# Nanobody mutations against H/ACA ribonucleoprotein complex subunit 2

The target was the eukaryotic H/ACA ribonucleoprotein complex subunit 2.

Target sequence: MSQEAVNPKAYPLADAQLAQSIQELINQAANYKQLKKGANEATKTLNRGIAEFVVMAADAEPLEILLHLPLLAEDKNVPYVFVPSMQALGRACGVTRPVIACSVTSNEGSNLKDPINKLKIAIEKLLI

Starting nanobody sequence: EVQLVESGGGLVQAGGSLRLSCVASGITLEDHINAWYRQPPGNERDWVATIVEGYTVYADSVKGRFTVSRDNAKNTLYLQMNSLEPEDTATYYCWDYDEDIWGQGTLVTVSS

Modelled complex:
């Protein structure tokens, strides 16, 4: 398993346990069509007000393509978090390529409402 | 064919201003992540600024002096550079993240 130095701008960084929980929910969200993959798609969900929370990969190169997302998420009062590995995030999203950012989206009739809310609370604790 | 073409570079005195343009063809920039990078002579390419959905982020070294913007009707990315310093001398590149396409660059030389 690769051991990489984490860019200090990748704040907040989920610990291994929270990152695993986030990645498990992302996989469920993908199956329920409540996931948008990619930094551009995540940006759109924030602007449209449908993002529940945003996840980014701390090992993205260059990281600077993600740095607007924390600012936008804060402006929209949406939780955001970095996880360590874009390869692991890609697998959670159900694709064979690395994923540098994704957004879990709202669905009023979804069975994922409670798991989503639990993770939002955990992510919010990292931010304050 | 997808192409980004930078223009507007040249020789300028310290304290001066330049406006760089990056015209896209074959793609539409409106929904894309775009950035400016620069490569000083003999050095690595450095990030300058990013624009997405109207949001902008700048490297500390250019914050307050440079402004990135995008005109979607003209499919053109701009970099307004004010209060130029000799350390800003570099080849400036525009980049489209979504297509992973770079322009060929435009040279800016700032004399003291």
């Amino acid at each position: 398993m690769s051991q990489e130095a984490v860019n200090p701008k990748a704040y907040p960084l989920a610990d291994a346990q929270l990152a695993q929980s986030i990645q498990e929910l992302i996989n469920q969200a993908a199956n329920y069509k409540q996931l948008k993959k990619g930094a551009n798609e995540a940006t759109k969900t924030l602007n449209r007000g449908i993002a529940e929370f945003v996840v980014m990969a701390a090992d993205a190169e260059p990281l600077e393509i993600l740095l607007h997302l924390p600012l936008l998420a804060e402006d929209k009062n949406v939780p955001y978090v970095f996880v360590p590995s874009m390869q692991a995030l890609g697998r959670a999203c159900g694709v064979t390529r690395p994923v540098i950012a994704c957004s879990v989206t709202s669905n009023e009739g979804s069975n994922l409402k409670d798991p989503i809310n639990k993770l939002k609370i955990a992510i919010e604790k990292l931010l304050i | 064919e997808v192409q980004l073409v930078e223009s507007g570079g040249g020789l300028v005195q310290a304290g001066g201003s330049l406006r760089l343009s990056c015209v896209a063809s074959g793609i539409t920039l409106e929904d894309h992540i775009n950035a400016w990078y620069r490569q000083p002579p003999g050095n690595e390419r450095d990030w300058v600024a990013t624009i997405v959905e109207g949001y902008t982020v700048y490297a500390d070294s250019v914050k307050g002096r440079f402004t990135v913007s995008r005109d979607n009707a003209k499919n053109t990315l701009y970099l307004q550079m004010n209060s130029l310093e000799p350390e800003d001398t570099a080849t400036y590149y525009c980049w489209d993240y979504d297509e992973d396409i770079w322009g060929q660059g435009t040279l800016v030389t700032v004399s003291s």

All structures and changes in binding described here were computed, and none was measured.

## Trial 1: D to Y at position 31, T to H at position 50, W to F at position 95

The binder bearing these mutations was predicted to engage the target less tightly than the parent sequence, here the starting nanobody. Numbered sequentially along the chain, they fell in the binding loops CDR1, CDR2 and CDR3, respectively. Neither version had a reliable placement on the target, so contacts could not explain the loss.

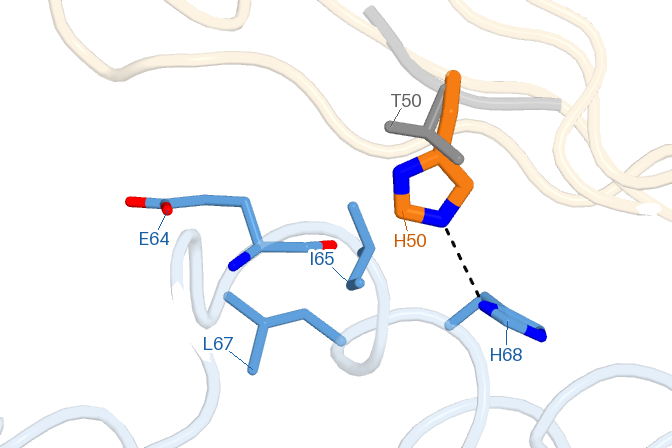
T to H at position 50 beside target E64, I65, L67 and H68, with the old side chain gray, the new one orange and target residues blue. Throughout, dashed lines are the polar contacts of just the one model drawn; the description keeps to bonds found in a majority of the models.

## Trial 2: V to L at position 52, E to L at position 53, W to M at position 95

Against the parent sequence, these changes to CDR2 and CDR3 came out worse in predicted binding. The binder still lacked a dependable pose, and no single mutation could be blamed.

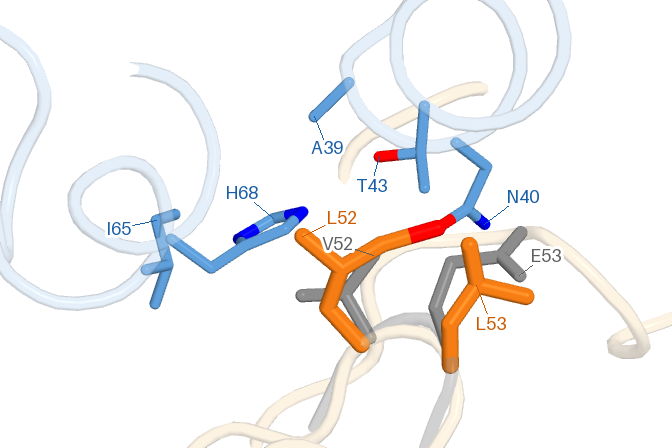
V to L at position 52 and E to L at position 53, superposed near target N40, T43 and H68.

## Trial 3: T to K at position 50

With K replacing T in CDR2, predicted binding suffered. A short, neutral side chain became long and positively charged, but its partners could not be established.

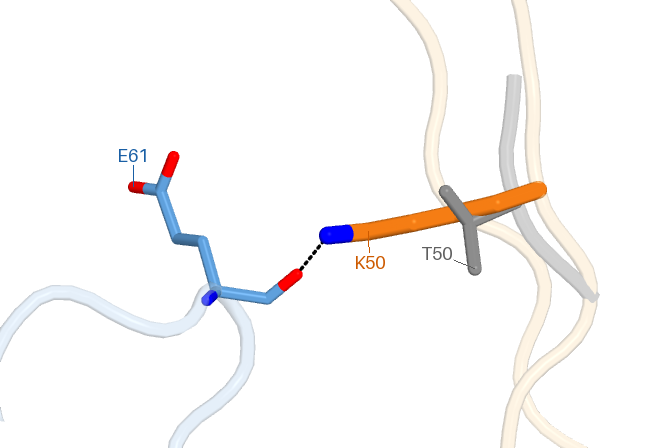
T to K at position 50, superposed near target E61.

## Trial 4: V to Y at position 52, E to P at position 53, Y to T at position 97

Together, these mutations appeared to compromise modelled binding. They added a ring and a backbone constraint to CDR2 and removed a ring from CDR3. Placement remained too uncertain to suggest a cause.

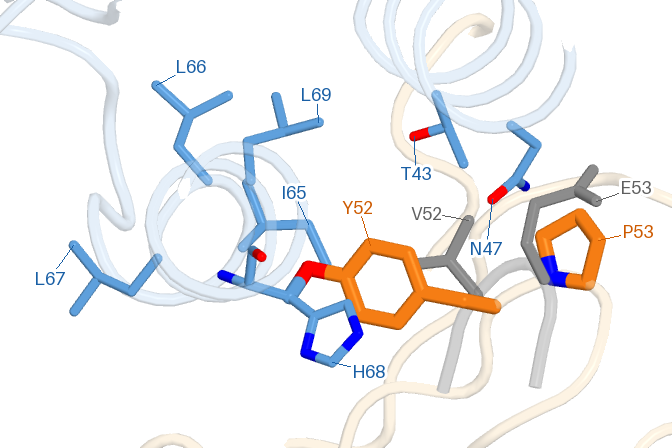
V to Y at position 52 and E to P at position 53, with target T43, N47, I65 and H68.

## Trial 5: D to S at position 98

The binder bearing S in this CDR3 position was expected to hold the target less tightly than the parent sequence. It lost a negative charge and gained no trustworthy pose.

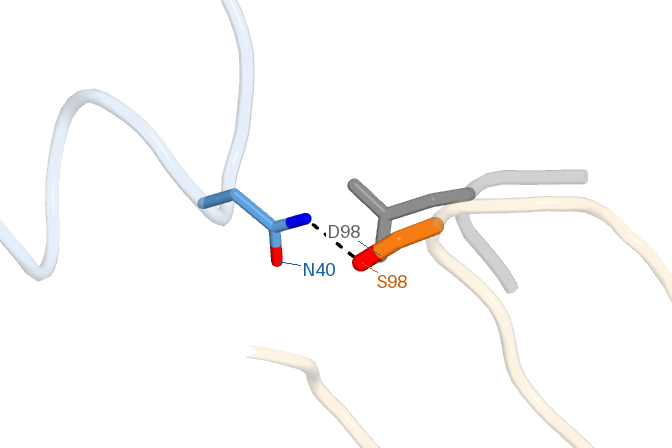
D to S at position 98, with target N40.

## Trial 6: Y to D at position 55

Exchanging this CDR2 aromatic residue for a small acid was predicted to be worse for binding. Again there were no reliable contacts to interpret, and the starting nanobody remained the parent sequence.

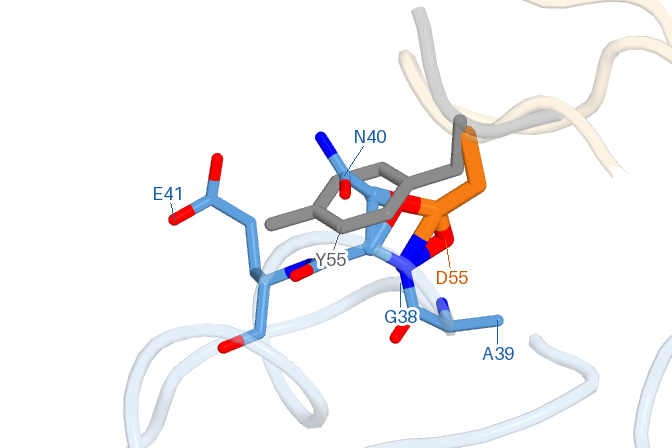
Y to D at position 55, superposed near target A39, N40 and E41.

## Trial 7: V to T at position 57

With T replacing V in CDR2, predicted binding improved, and the mutation was carried forward. The binder now had a well-defined pose, with T57 resting against target H68. T resembles V in shape but swaps a methyl for a hydroxyl, which may better suit the surroundings of a polar histidine ring. That single contact did not explain why the whole pose settled.

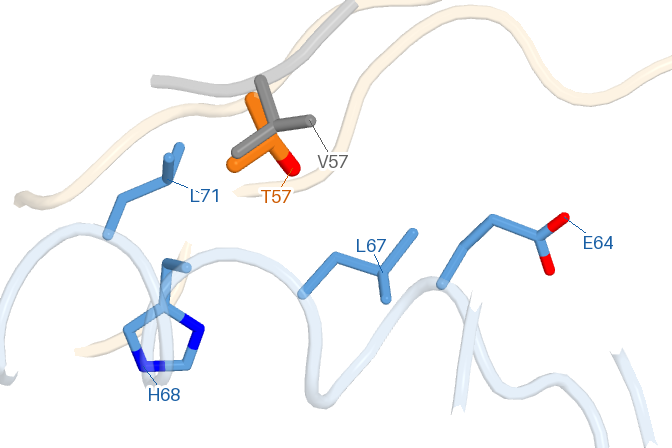
V to T at position 57, with target E64, L67, H68 and L71.

## Trial 8: D to N at position 31, I to N at position 33, Y to N at position 97

These mutations appeared to compromise modelled binding severely, and the pose became uncertain. In the parent sequence, binder D31 in CDR1 had made a backbone hydrogen bond to target N40 and a salt bridge to target K44. Binder I33 had touched target I65, while Y97 in CDR3 had covered target I65 and I100. Small amides probably made poor substitutes against these hydrophobic residues, although the lost charge could also have contributed.

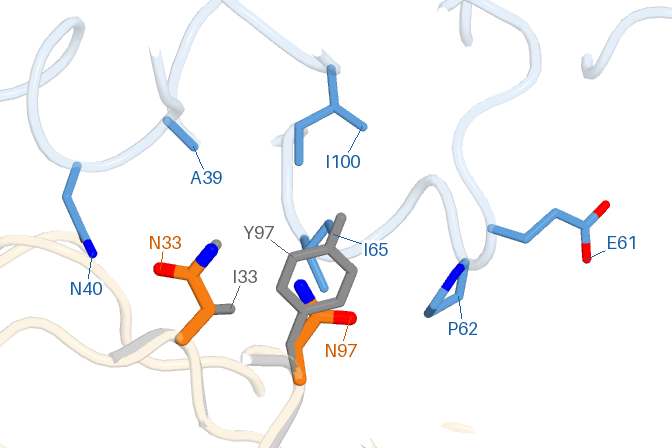
Y to N at position 97 and I to N at position 33, superposed near target P62, I65 and I100.

## Trial 9: V to I at position 52, T to P at position 56, T to V at position 57

The binder bearing these CDR2 mutations was predicted to engage the target far less tightly than the parent sequence. It had no reliable pose. Previously, binder V52 had lain against target N40 and H68, T57 had touched H68, and T56 had lacked a consistent partner. Undoing the gain at position 57 was a plausible cause, but added bulk at 52 or a proline-stiffened backbone could also have mattered.

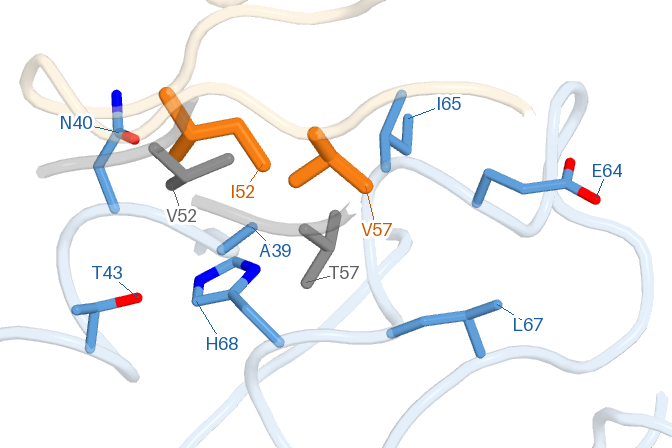
V to I at position 52 and T to V at position 57, with target N40, T43 and H68.

## Trial 10: I to K at position 33, V to Y at position 52, Y to F at position 55

This combination came out far worse than the parent sequence in predicted binding, and the defined pose disappeared. Binder Y55 had contacted target T43, N47, H68 and L72 and hydrogen-bonded to N47, whereas F has no hydroxyl. The variant also put a charge where binder I33 had met target I65, and a large ring in place of compact V52. These possible penalties could not be separated.

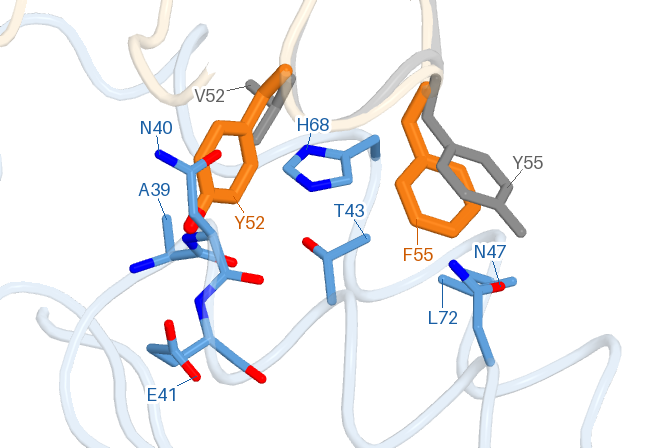
V to Y at position 52 and Y to F at position 55, superposed near target N40, N47, H68 and L72.

## Trial 11: Y to N at position 55

With N replacing Y, predicted binding was essentially unaffected, and the parent sequence was retained. Binder N55 kept the contact with target H68 but gave up T43, L72 and the hydrogen bond to N47. The broad reach of the tyrosine therefore seemed dispensable.

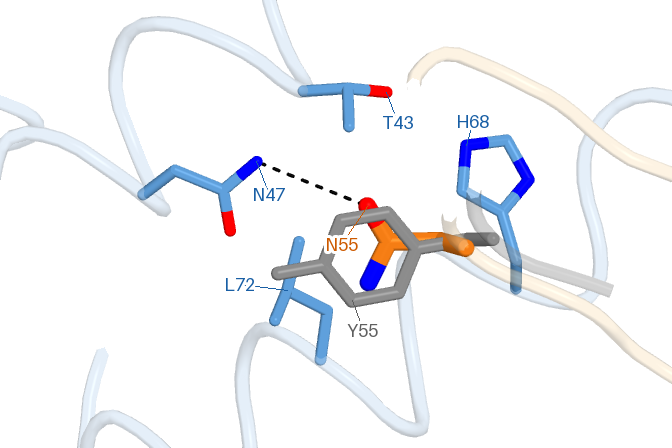
Y to N at position 55, with target T43, N47, H68 and L72.

## Trial 12: E to L at position 53

This CDR2 mutation appeared to boost modelled binding and joined the parent sequence. Binder E53 had lain against target N40, T43 and K44 without a salt bridge, and L53 kept the latter two contacts. Leucine may suit the methyl group of T43 and the hydrocarbon stem of K44, while avoiding the cost of stripping water from a carboxylate. The gain came even though binder D31 lost its salt bridge to K44 and V52 lost touch with N40.

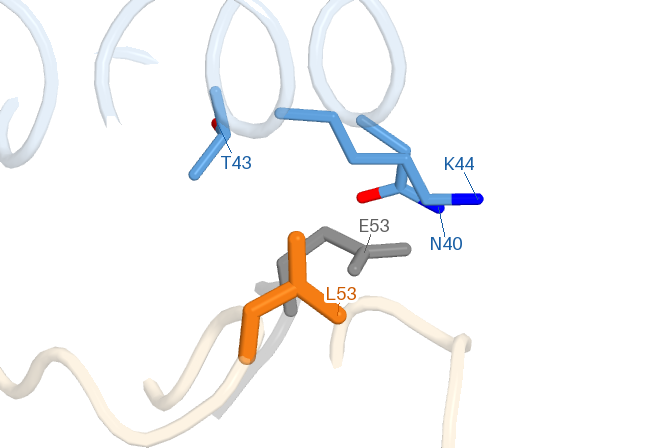
E to L at position 53, with target N40, T43 and K44.

## Trial 13: V to I at position 52

The binder bearing I here was predicted to engage the target less tightly than the parent sequence. Binder V52 had touched only target H68, whereas I52 also reached A39 and N40. The extra carbon may have crowded the site, so that wider contact did not mean a better fit.

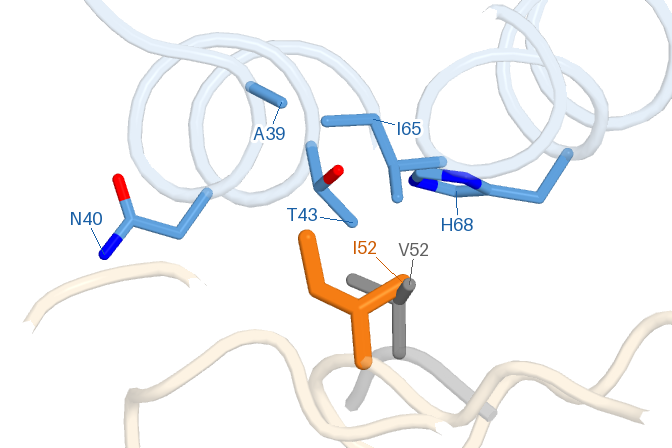
V to I at position 52, with target A39, N40 and H68.

## Trial 14: D to Q at position 98

Relative to the parent sequence, Q in this CDR3 position was better in predicted binding and was kept. Both residues merely grazed target N40, leaving the gain unexplained. Charge removal was not a sufficient rule, since S had fared worse here in the starting nanobody.

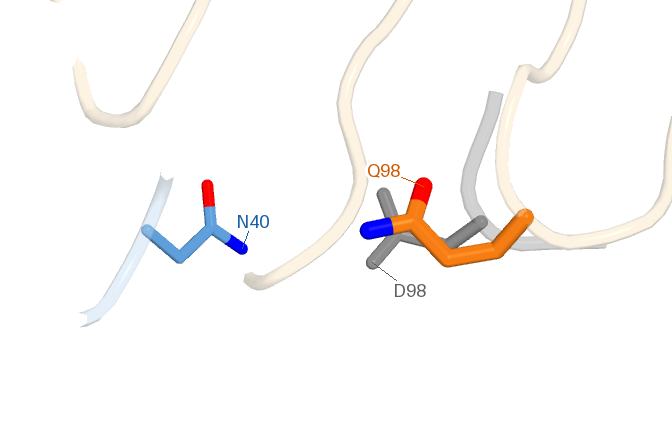
D to Q at position 98, with target N40.

## Trial 15: T to V at position 50, Y to H at position 55, D to N at position 100

With these mutations, predicted binding improved, and all were carried forward. Binder T50 had only brushed target E64 and I65, whereas V50 sat against E64. Binder H55 no longer reached target T43, but its smaller polar ring preserved the hydrogen bond to N47 and contact with H68 and L72. Binder position 100, in CDR3, had no consistent partner before or after. Closer packing at position 50 may have helped, but no mutation could be credited individually.

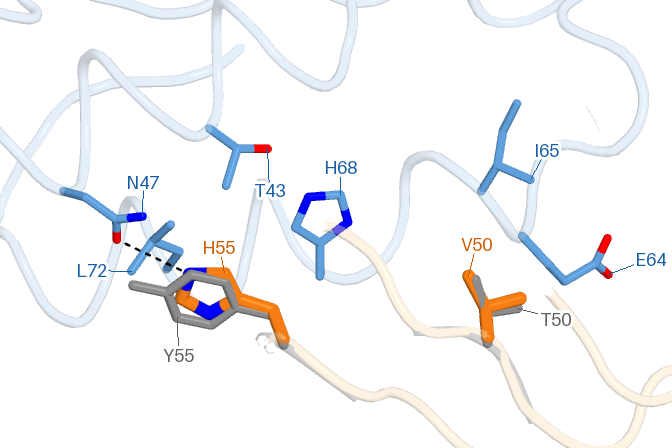
Y to H at position 55 and T to V at position 50, with target N47, E64, H68 and L72.

## Trial 16: L to F at position 53

Introducing F appeared to compromise modelled binding severely. In the parent sequence, binder L53 now lay against target N40, T43 and K44, but the variant had no dependable pose. A broad, rigid ring may not have fitted this helical surface as leucine did.

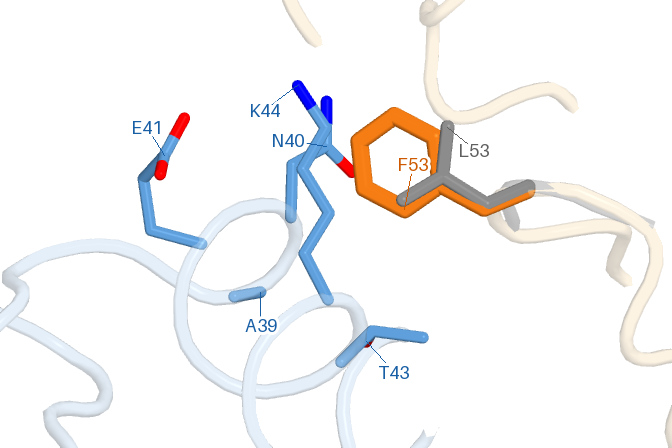
L to F at position 53, superposed near target N40, T43 and K44.

## Trial 17: V to N at position 52

The binder bearing N here was expected to hold the target far less tightly than the parent sequence. Binder N52 retained valine's contact with target H68 and added a hydrogen bond to it. That bond probably failed to repay the cost of burying an amide. Together with the isoleucine result, this suggested a site suited to a small, nonpolar side chain.

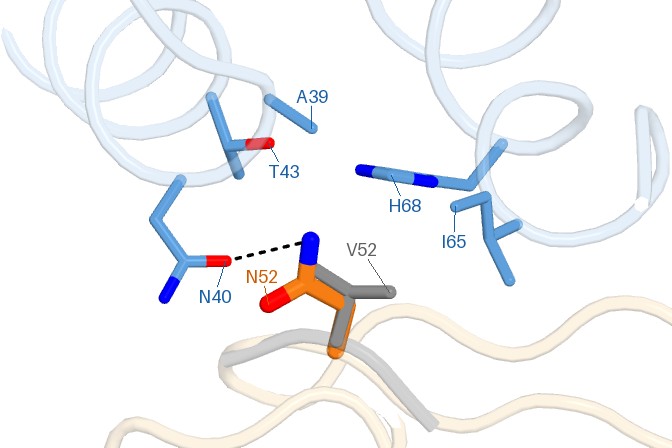
V to N at position 52, with target N40, I65 and H68.

## Trial 18: I to M at position 33

Against the parent sequence, M in this CDR1 position was worse in predicted binding. Binder I33 had touched target I65, while M33 also reached A39 and N40, and binder V50 gained contact with I65. The contacts did not account for the loss, though immobilizing a more flexible side chain may have carried a cost.

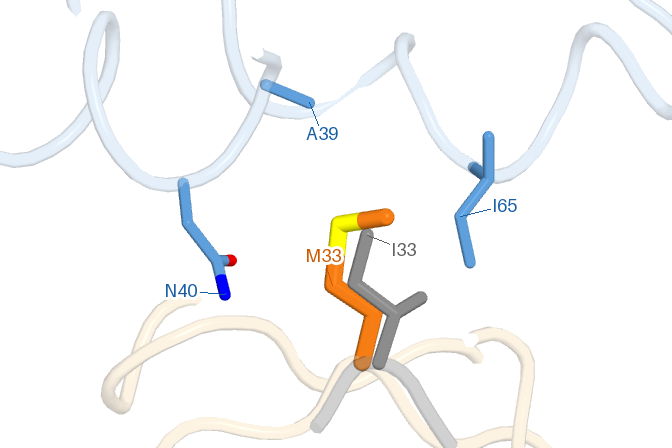
I to M at position 33, with target A39, N40 and I65.

## The resulting design

The best design overall came from trial 15 and carried V50, L53, H55, T57, Q98 and N100. It was predicted to bind far better than the starting nanobody, through a confidently modelled interface.

Final sequence: EVQLVESGGGLVQAGGSLRLSCVASGITLEDHINAWYRQPPGNERDWVAVIVLGHTTYADSVKGRFTVSRDNAKNTLYLQMNSLEPEDTATYYCWDYQENIWGQGTLVTVSS

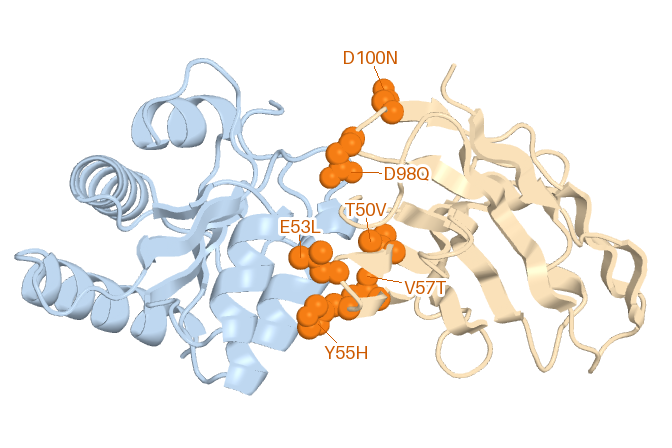
The final complex, with the target pale blue, the binder pale orange and side chains that differ from the start shown as orange spheres.

## What the predictions favored

CDR2 carried much of the interface. Around target H68, the predictions favored small, nonpolar V at binder position 52 and small, polar T at 57. Position 53 was best served by aliphatic L against target N40, T43 and K44. Position 55 accommodated neutral side chains capable of hydrogen bonding: Y, N or, alongside other mutations, H.

Target I65 was covered by hydrophobic binder residues I33, W95 and Y97, with W95 also touching target P62. Binder V50 and framework W47 lay against target E64, and D31 made a backbone hydrogen bond to target N40. Q was favored at binder position 98 for reasons the contacts did not reveal.

The predictions argued against extra bulk or an amide at position 52, phenylalanine at 53 and methionine at 33. Combinations that placed polar or charged residues against target I65 also fared badly. Side chains that matched the size and polarity of their site were favored over those that simply added contacts or hydrogen bonds.